Researcher: The target is a helix-turn-helix transcriptional regulator from Ruminococcus.

Target sequence: MKQTGLESISKAAGVSSQHLCRLFRQTLNCRPMEYITKRNIQAAKMLLAETQKTIDQIAGETGFCDSSYFCKIFQRFESITPSQFRSIEQAL

Starting nanobody: QVQLQESGGGLVQAGGSLRLSCAASGGTISTYILAWFRQAPGKAREFAAGISATGSRTDYEDSVKGRFTISRDNAKNTMYLQMNSLKPEDTAVYYCAAVPYYKAGDYRSEDSYDYWGKGTQVTVSS

Folding the sequences together gives this model.
């Protein structure tokens, strides 16, 4: 679920985005890959490469409820951590 | 294993422009750092330009900075080198090179790159 989609669901359900995100986190622990797309990871890679935003900021902006989970999933997709990816990309 | 093929070289008058292409096959380049190297007659092969896997960062050797532009189109699996304001000193064989970003070392060193094209000749006449 993308950050924009989460806000739409939050509005429709009458709950805060933070609460809905926490609820998805609790539910999605068993099935994280079904709601995370290559698009979310590619967006994170662009932000890591192009900005100095913190890992926490990037996690939130790319649809992850917390940075620990973001780092785990990023590493599953990319084989390295977000910090390692940033270091490599920005060394040019 | 990715294979690289350069194209777009040729003869051009000083002050002119050329655009080189490096088409990749056998794998996607989206996770690779890419570079152009060049080798003038009688000289060592030297770094000309490099580009990060996302394309967000580029670097150039001083003698080409401001005249050459490296770019990539990951959807077309291709890298480019736009060469403007060409000088006779730019005459060389131009090679594209690639390395997976997780293996990257000194990106200006030819020893850091795993995959190479066969080269394309660029000749700039005065």
């Amino acid at each position: 679920m993308k950050q924009t989609g989460l806000e739409s669901i939050s509005k429709a359900a009458g709950v805060s985005s933070q609460h809905l995100c926490r609820l998805f986190r609790q539910t999605l622990n068993c099935r994280p890959m079904e709601y995370i797309t290559k698009r979310n990871i590619q967006a994170a890679k662009m932000l890591l490469a192009e900005t100095q935003k913190t890992i926490d900021q990037i996690a939130g902006e790319t649809g992850f409820c917390d940075s620990s989970y973001f780092c785990k999933i990023f590493q599953r997709f990319e084989s390295i951590t977000p910090s390692q990816f940033r270091s490599i990309e920005q060394a040019l | 294993q990715v294979q690289l093929q350069e194209s777009g070289g040729g003869l051009v008058q000083a002050g002119g422009s050329l655009r080189l292409s490096c088409a990749a096959s056998g794998g996607t380049i989206s996770t690779y750092i890419l570079a152009w190297f060049r080798q003038a007659p009688g000289k060592a092969r030297e770094f000309a330009a490099g580009i990060s896997a996302t394309g967000s960062r580029t670097d150039y050797e001083d003698s080409v900075k401001g005249r050459f532009t490296i770019s990539r189109d990951n959807a077309k699996n291709t890298m480019y080198l736009q060469m403007n304001s060409l000088k006779p000193e730019d005459t060389a064989v131009y090679y594209c090179a690639a390395v997976p970003y997780y293996k990257a070392g000194d990106y200006r060193s030819e020893d850091s790159y795993d995959y190479w094209g066969k080269g394309t000749q660029v000749t700039v006449s005065s």

Modeller: All structures and binding outcomes discussed here are computed, not measured.

Researcher: Numbering each chain sequentially, what does p.Arg57Tyr/p.Tyr101Arg/p.Tyr107Ile do to the binder?

Modeller: It ranks worse, so the starting design remains the template, the best so far. There, binder Arg57 hydrogen-bonds to the target's Gln90 backbone, and binder Tyr107 rests against target Leu92. Binder Tyr101 bonds to target Glu78 and covers Ile80, Phe85 and Ile88. Arginine may suit that nonpolar patch poorly, but the variant cannot be placed reliably.

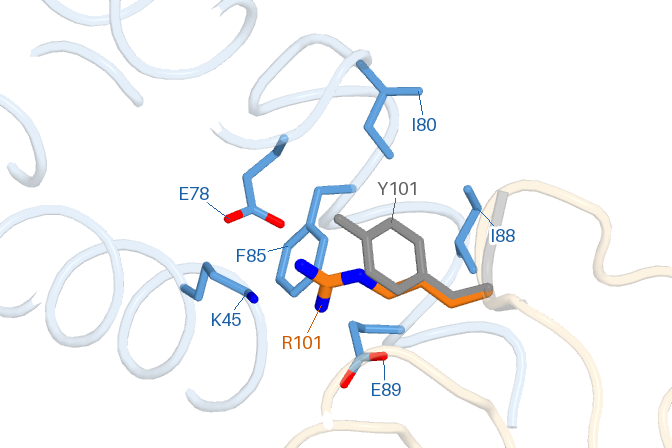
Binder p.Tyr101Arg overlaid on the earlier pose, old side chain gray and new orange, with target residues including Glu78, Ile80 and Phe85 in blue. The close-ups each come from a single predicted structure, whose polar contacts are dashed; only those that persist from model to model count as bonds in the text.

Researcher: What about p.Thr31Arg/p.Ala53Ser/p.Arg57Asn?

Modeller: Predicted affinity increases, and this becomes the template. Binder Ser53 keeps alanine's backbone hydrogen bond to target Glu89 and adds one through its hydroxyl, a good partner for a carboxylate. Binder Asn57 bonds to the target backbone at Glu89 instead of Gln90, while binder Arg31 reaches target Ser79, where threonine had no stable partner. Any of these could contribute.

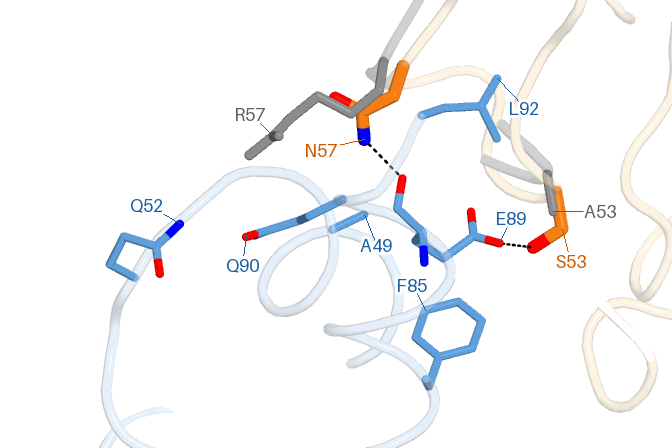
Binder p.Arg57Asn/p.Ala53Ser with target Glu89, Gln90 and Leu92.

Researcher: And p.Gly50Ile/p.Ser52Met?

Modeller: This is expected to enhance affinity, and both mutations carry forward. Binder Ile50 packs against target Leu92, which glycine only grazed. Binder Met52 gives up serine's hydrogen bond to target Glu89 but lies across Ile88, Glu89 and Leu92. Burying more nonpolar surface probably outweighs the lost bond.

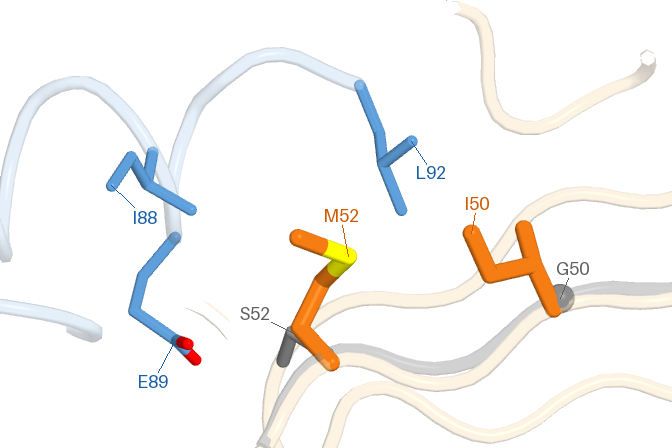
Binder p.Ser52Met/p.Gly50Ile with target Ile88, Glu89 and Leu92.

Researcher: How does p.Ser53Gly/p.Ser56Val fare?

Modeller: Predicted affinity is lower, so the template stays. The binder loses the hydroxyl bonds from position 53 to target Glu89 and from 56 to target Glu50. Its new valine adds contact with target Met46 and Ala49, but that apparently cannot replace hydrogen-bond donors beside these acids.

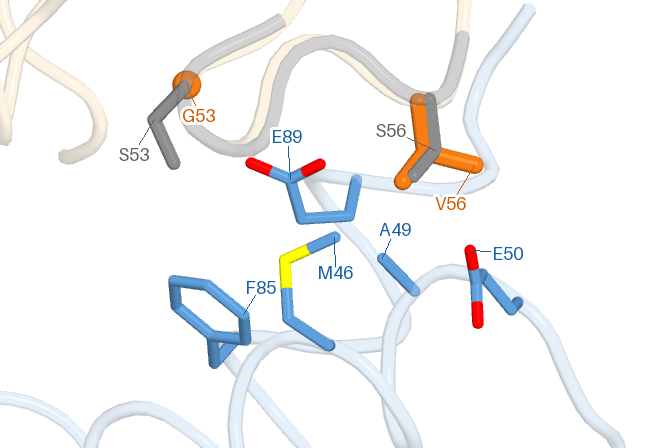
Binder p.Ser56Val/p.Ser53Gly with target Met46, Glu50 and Glu89.

Researcher: What happens with p.Ile33Val/p.Tyr102Arg/p.Tyr107Trp?

Modeller: It ranks about the same and is not adopted. Binder positions 33 and 102 have marginal contact at most, before and after. At 107, tyrosine's packing against target Leu92 gives way to light contact with Ile88, Ala91 and Leu92. These positions seem to allow some variation.

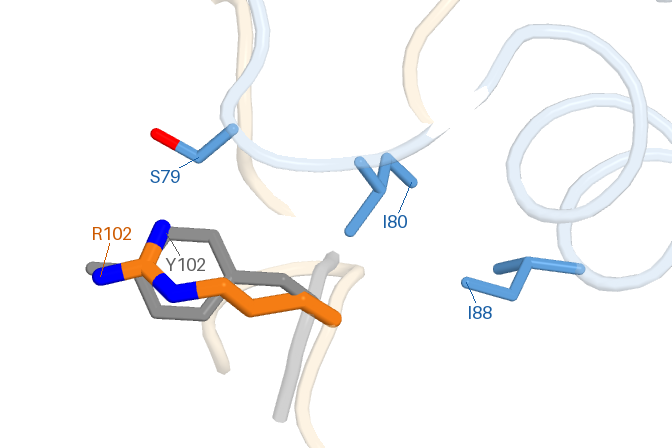
Binder p.Tyr102Arg with target Ser79, Ile80 and Ile88.

Researcher: And p.Ser53Ala/p.Tyr101Arg?

Modeller: This is expected to be a much weaker binder. It removes the binder's Ser53 hydroxyl from target Glu89, along with the tyrosine that engages target Glu78, Ile80 and Phe85. Either loss could matter, and without a dependable pose the new contacts are unknown.

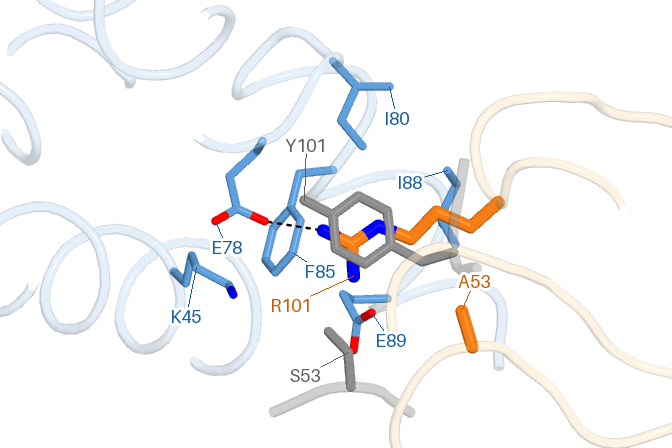
Binder p.Tyr101Arg/p.Ser53Ala with target Glu78, Phe85 and Glu89.

Researcher: What does p.Arg31Met/p.Ile33Lys do?

Modeller: Predicted affinity decreases sharply. In the current template, binder Arg31 lies against target Glu78, whereas methionine only brushes Phe77 and Glu78. Binder Lys33 finds no steady partner where isoleucine skimmed target Ile88. Removing a positive charge beside an acid may be costly, as may adding one near nonpolar surface.

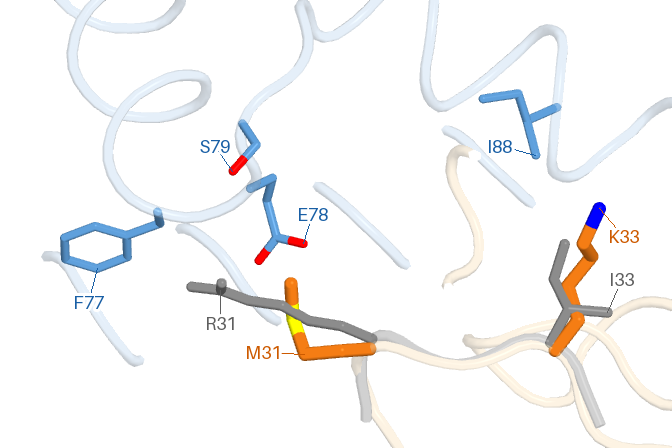
Binder p.Arg31Met/p.Ile33Lys with target Phe77, Glu78 and Ile88.

Researcher: How about p.Arg31Tyr/p.Asn57Leu?

Modeller: It ranks far worse, with no trustworthy pose. The template's Asn57 hydrogen-bonds to the target backbone at Ala49 and Glu89, which a leucine side chain cannot do. The positive charge beside target Glu78 also disappears again. Both are plausible causes.

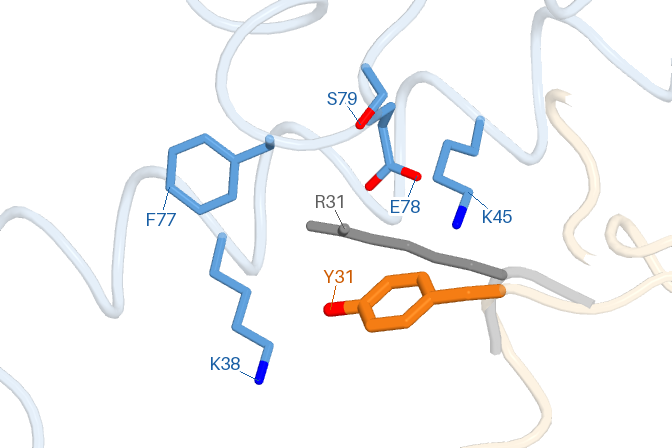
Binder p.Arg31Tyr overlaid on the earlier pose, with target Phe77, Glu78 and Ser79.

Researcher: What follows from p.Thr54Ala/p.Tyr102Gly?

Modeller: The pair is expected to reduce affinity greatly. Binder Thr54 nestles among target Lys45, Met46, Ala49 and Phe85, with its backbone bonded to Glu89. Alanine would fill less of that space, and glycine at the lightly contacting position 102 might loosen the binder's CDR3 loop. The variant's placement is too uncertain to confirm either idea.

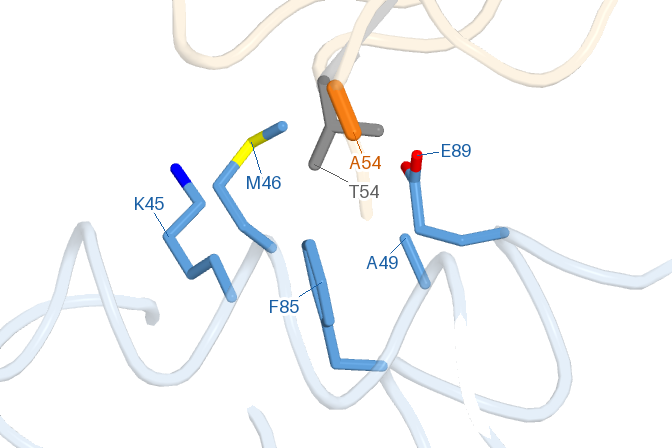
Binder p.Thr54Ala overlaid on the earlier pose, with target Met46, Ala49 and Phe85.

Researcher: And p.Thr54Leu/p.Tyr107His?

Modeller: Predicted affinity is much lower. Binder Leu54 still meets target Lys45, Met46 and Phe85 but loses Ala49 and the backbone bond to Glu89, suggesting a poorer fit. Binder His107 only grazes target Leu92, where tyrosine packed.

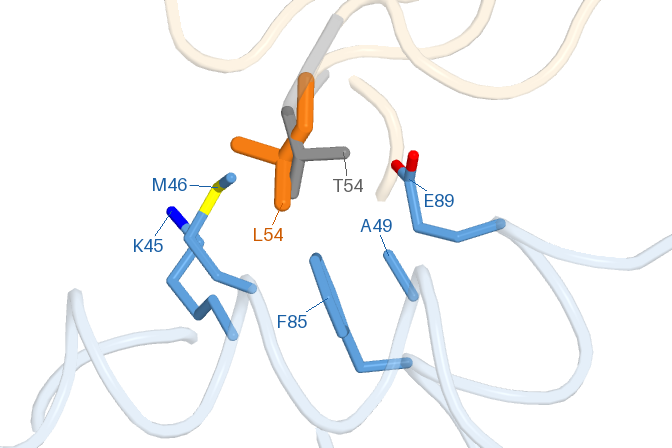
Binder p.Thr54Leu with target Lys45, Met46, Phe85 and Glu89.

Researcher: What about p.Thr54His/p.Thr58Met?

Modeller: This variant ranks far worse and has no reliable pose. Binder Thr58 had only slight contact with target Leu92, so I suspect the histidine ring fits badly in threonine's niche beside target Phe85, though the two effects cannot be separated.

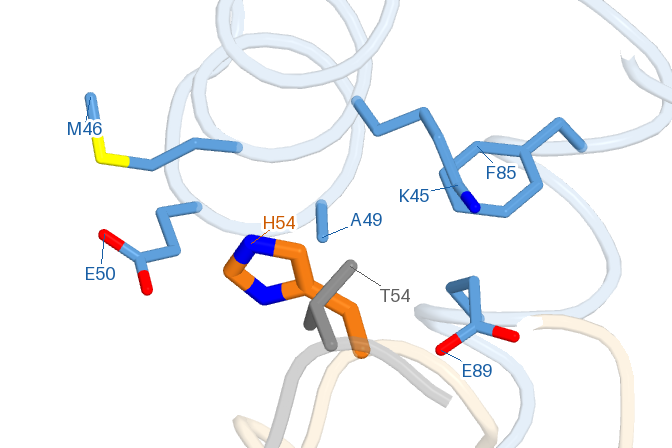
Binder p.Thr54His with target Met46, Ala49 and Phe85.

Researcher: How does p.Thr54Phe/p.Tyr101Ile compare?

Modeller: It is expected to be a far weaker binder. Binder Phe54 keeps the backbone bond to target Glu89 but loses Ala49. Nearby, binder Ser56 and Asn57 lose their bonds to target Glu50 and Ala49 respectively, as though the ring displaces the CDR2 loop. Binder Ile101 retains packing against target Ile80 and Phe85, without tyrosine's bonds to Glu78.

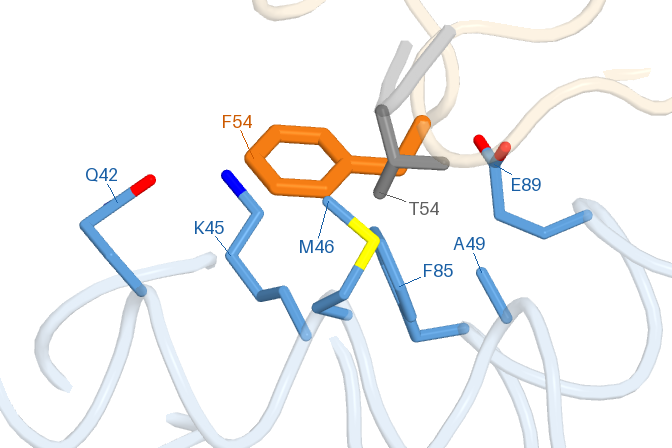
Binder p.Thr54Phe with target Met46, Ala49, Phe85 and Glu89.

Researcher: And p.Asn57Pro/p.Tyr101Trp/p.Ala104Ser?

Modeller: Predicted affinity decreases steeply, again leaving the template unchanged. Proline lacks the side-chain amide that bonds to the target backbone, and tryptophan replaces the tyrosine beside target Glu78 with a larger ring. Binder Ala104 only skimmed target Ile88. No clear pose emerges to show which change matters.

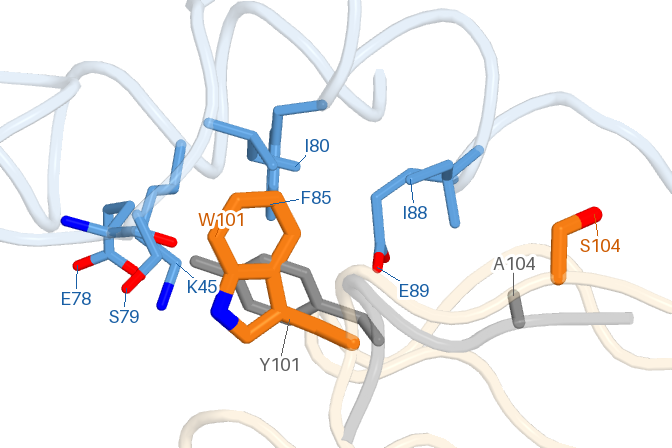
Binder p.Tyr101Trp/p.Ala104Ser overlaid on the earlier pose, with target Glu78, Ile80 and Ile88.

Researcher: What does p.Asp59Lys/p.Tyr101Asn do?

Modeller: Predicted affinity is higher, and this becomes the template. The contacts explain little of that. Binder Lys59 packs against target Leu92 as aspartate did, and binder Asn101 loses the bonds to target Glu78, only brushing Ile80, Phe85 and Ile88. Binder Thr54 gains a side-chain bond to target Glu89, but so it does in some poorer variants. Swapping a negative charge for a positive one may suit this glutamate-rich surface.

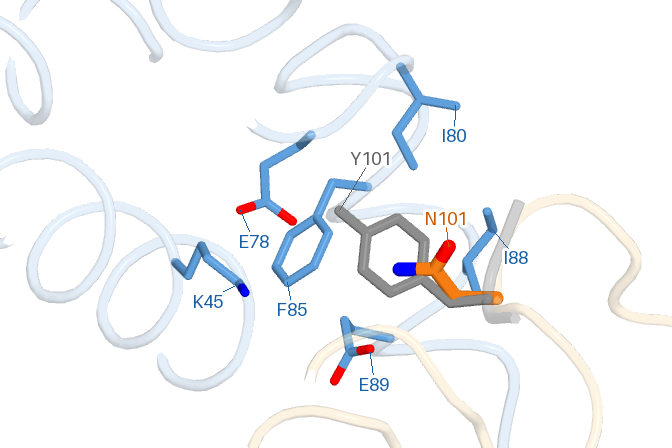
Binder p.Tyr101Asn with target Glu78, Ile80, Phe85 and Ile88.

Researcher: How about p.Ile33Phe/p.Asn101His?

Modeller: It ranks far worse than the new template. Both positions go from slight to firmer contact: binder Phe33 meets target Ile88, and binder His101 bonds to target Glu78 and covers Ile80 and Phe85. However, binder Met52 loses target Ile88, and binder Thr54 loses its side-chain bond to target Glu89. The added rings may gain their contacts at the expense of CDR2.

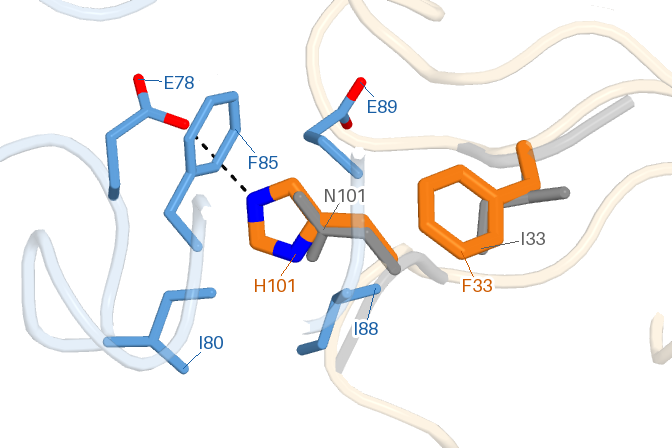
Binder p.Asn101His/p.Ile33Phe with target Glu78, Phe85 and Ile88.

Researcher: And p.Ile33Gln/p.Ser56Arg?

Modeller: This is expected to reduce affinity, so it is not kept. Binder Arg56 replaces serine's hydrogen bond to target Glu50 with a salt bridge and reaches Met46, while binder Gln33 grazes target Ile88 as isoleucine did. These contacts do not account for the decline.

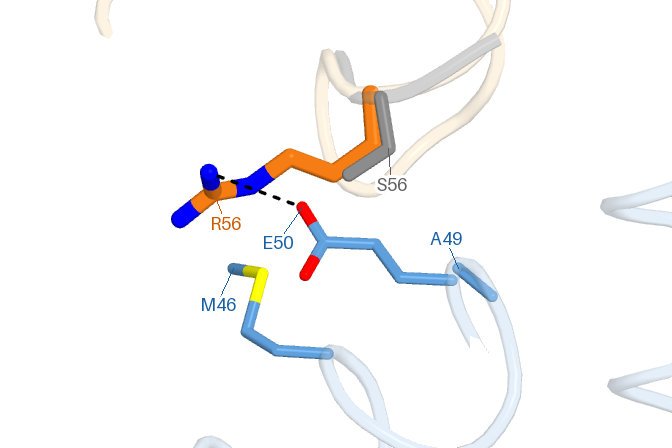
Binder p.Ser56Arg with target Met46, Ala49 and Glu50.

Researcher: Which design is best overall?

Modeller: The one carrying p.Thr31Arg/p.Gly50Ile/p.Ser52Met/p.Ala53Ser/p.Arg57Asn/p.Asp59Lys/p.Tyr101Asn. It ranks far better than the start, with a confidently predicted interface.

Final sequence: QVQLQESGGGLVQAGGSLRLSCAASGGTISRYILAWFRQAPGKAREFAAIIMSTGSNTKYEDSVKGRFTISRDNAKNTMYLQMNSLKPEDTAVYYCAAVPNYKAGDYRSEDSYDYWGKGTQVTVSS

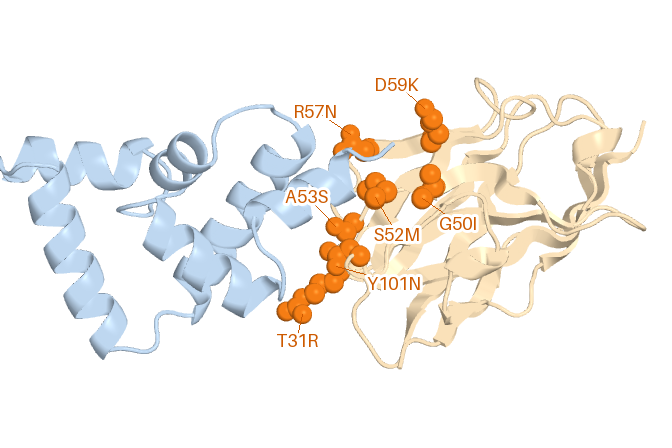
The final complex, target pale blue and binder pale orange, with side chains that differ from the start as orange spheres.

Researcher: What does this target want from a binder?

Modeller: The predictions favor an interface carried by CDR2, with compact polar side chains supplying hydrogen bonds: binder Ser53 and Thr54 to target Glu89, binder Ser56 to target Glu50, and binder Asn57 to the target backbone at Ala49 and Glu89. They also favor nonpolar cover for target Leu92 from binder Ile50, Met52 and Tyr107, with the methionine extending to target Ile88. Positive residues at binder positions 31 and 59 accompany gains, and position 101 need not be aromatic, at least alongside Lys59.

The predictions argue against shrinking or enlarging binder Thr54, removing the loop's hydrogen-bonding groups, replacing Arg31 with a neutral residue, or putting a polar or bulky side chain at 33. Because every variant combines mutations, these preferences for individual positions remain inferences.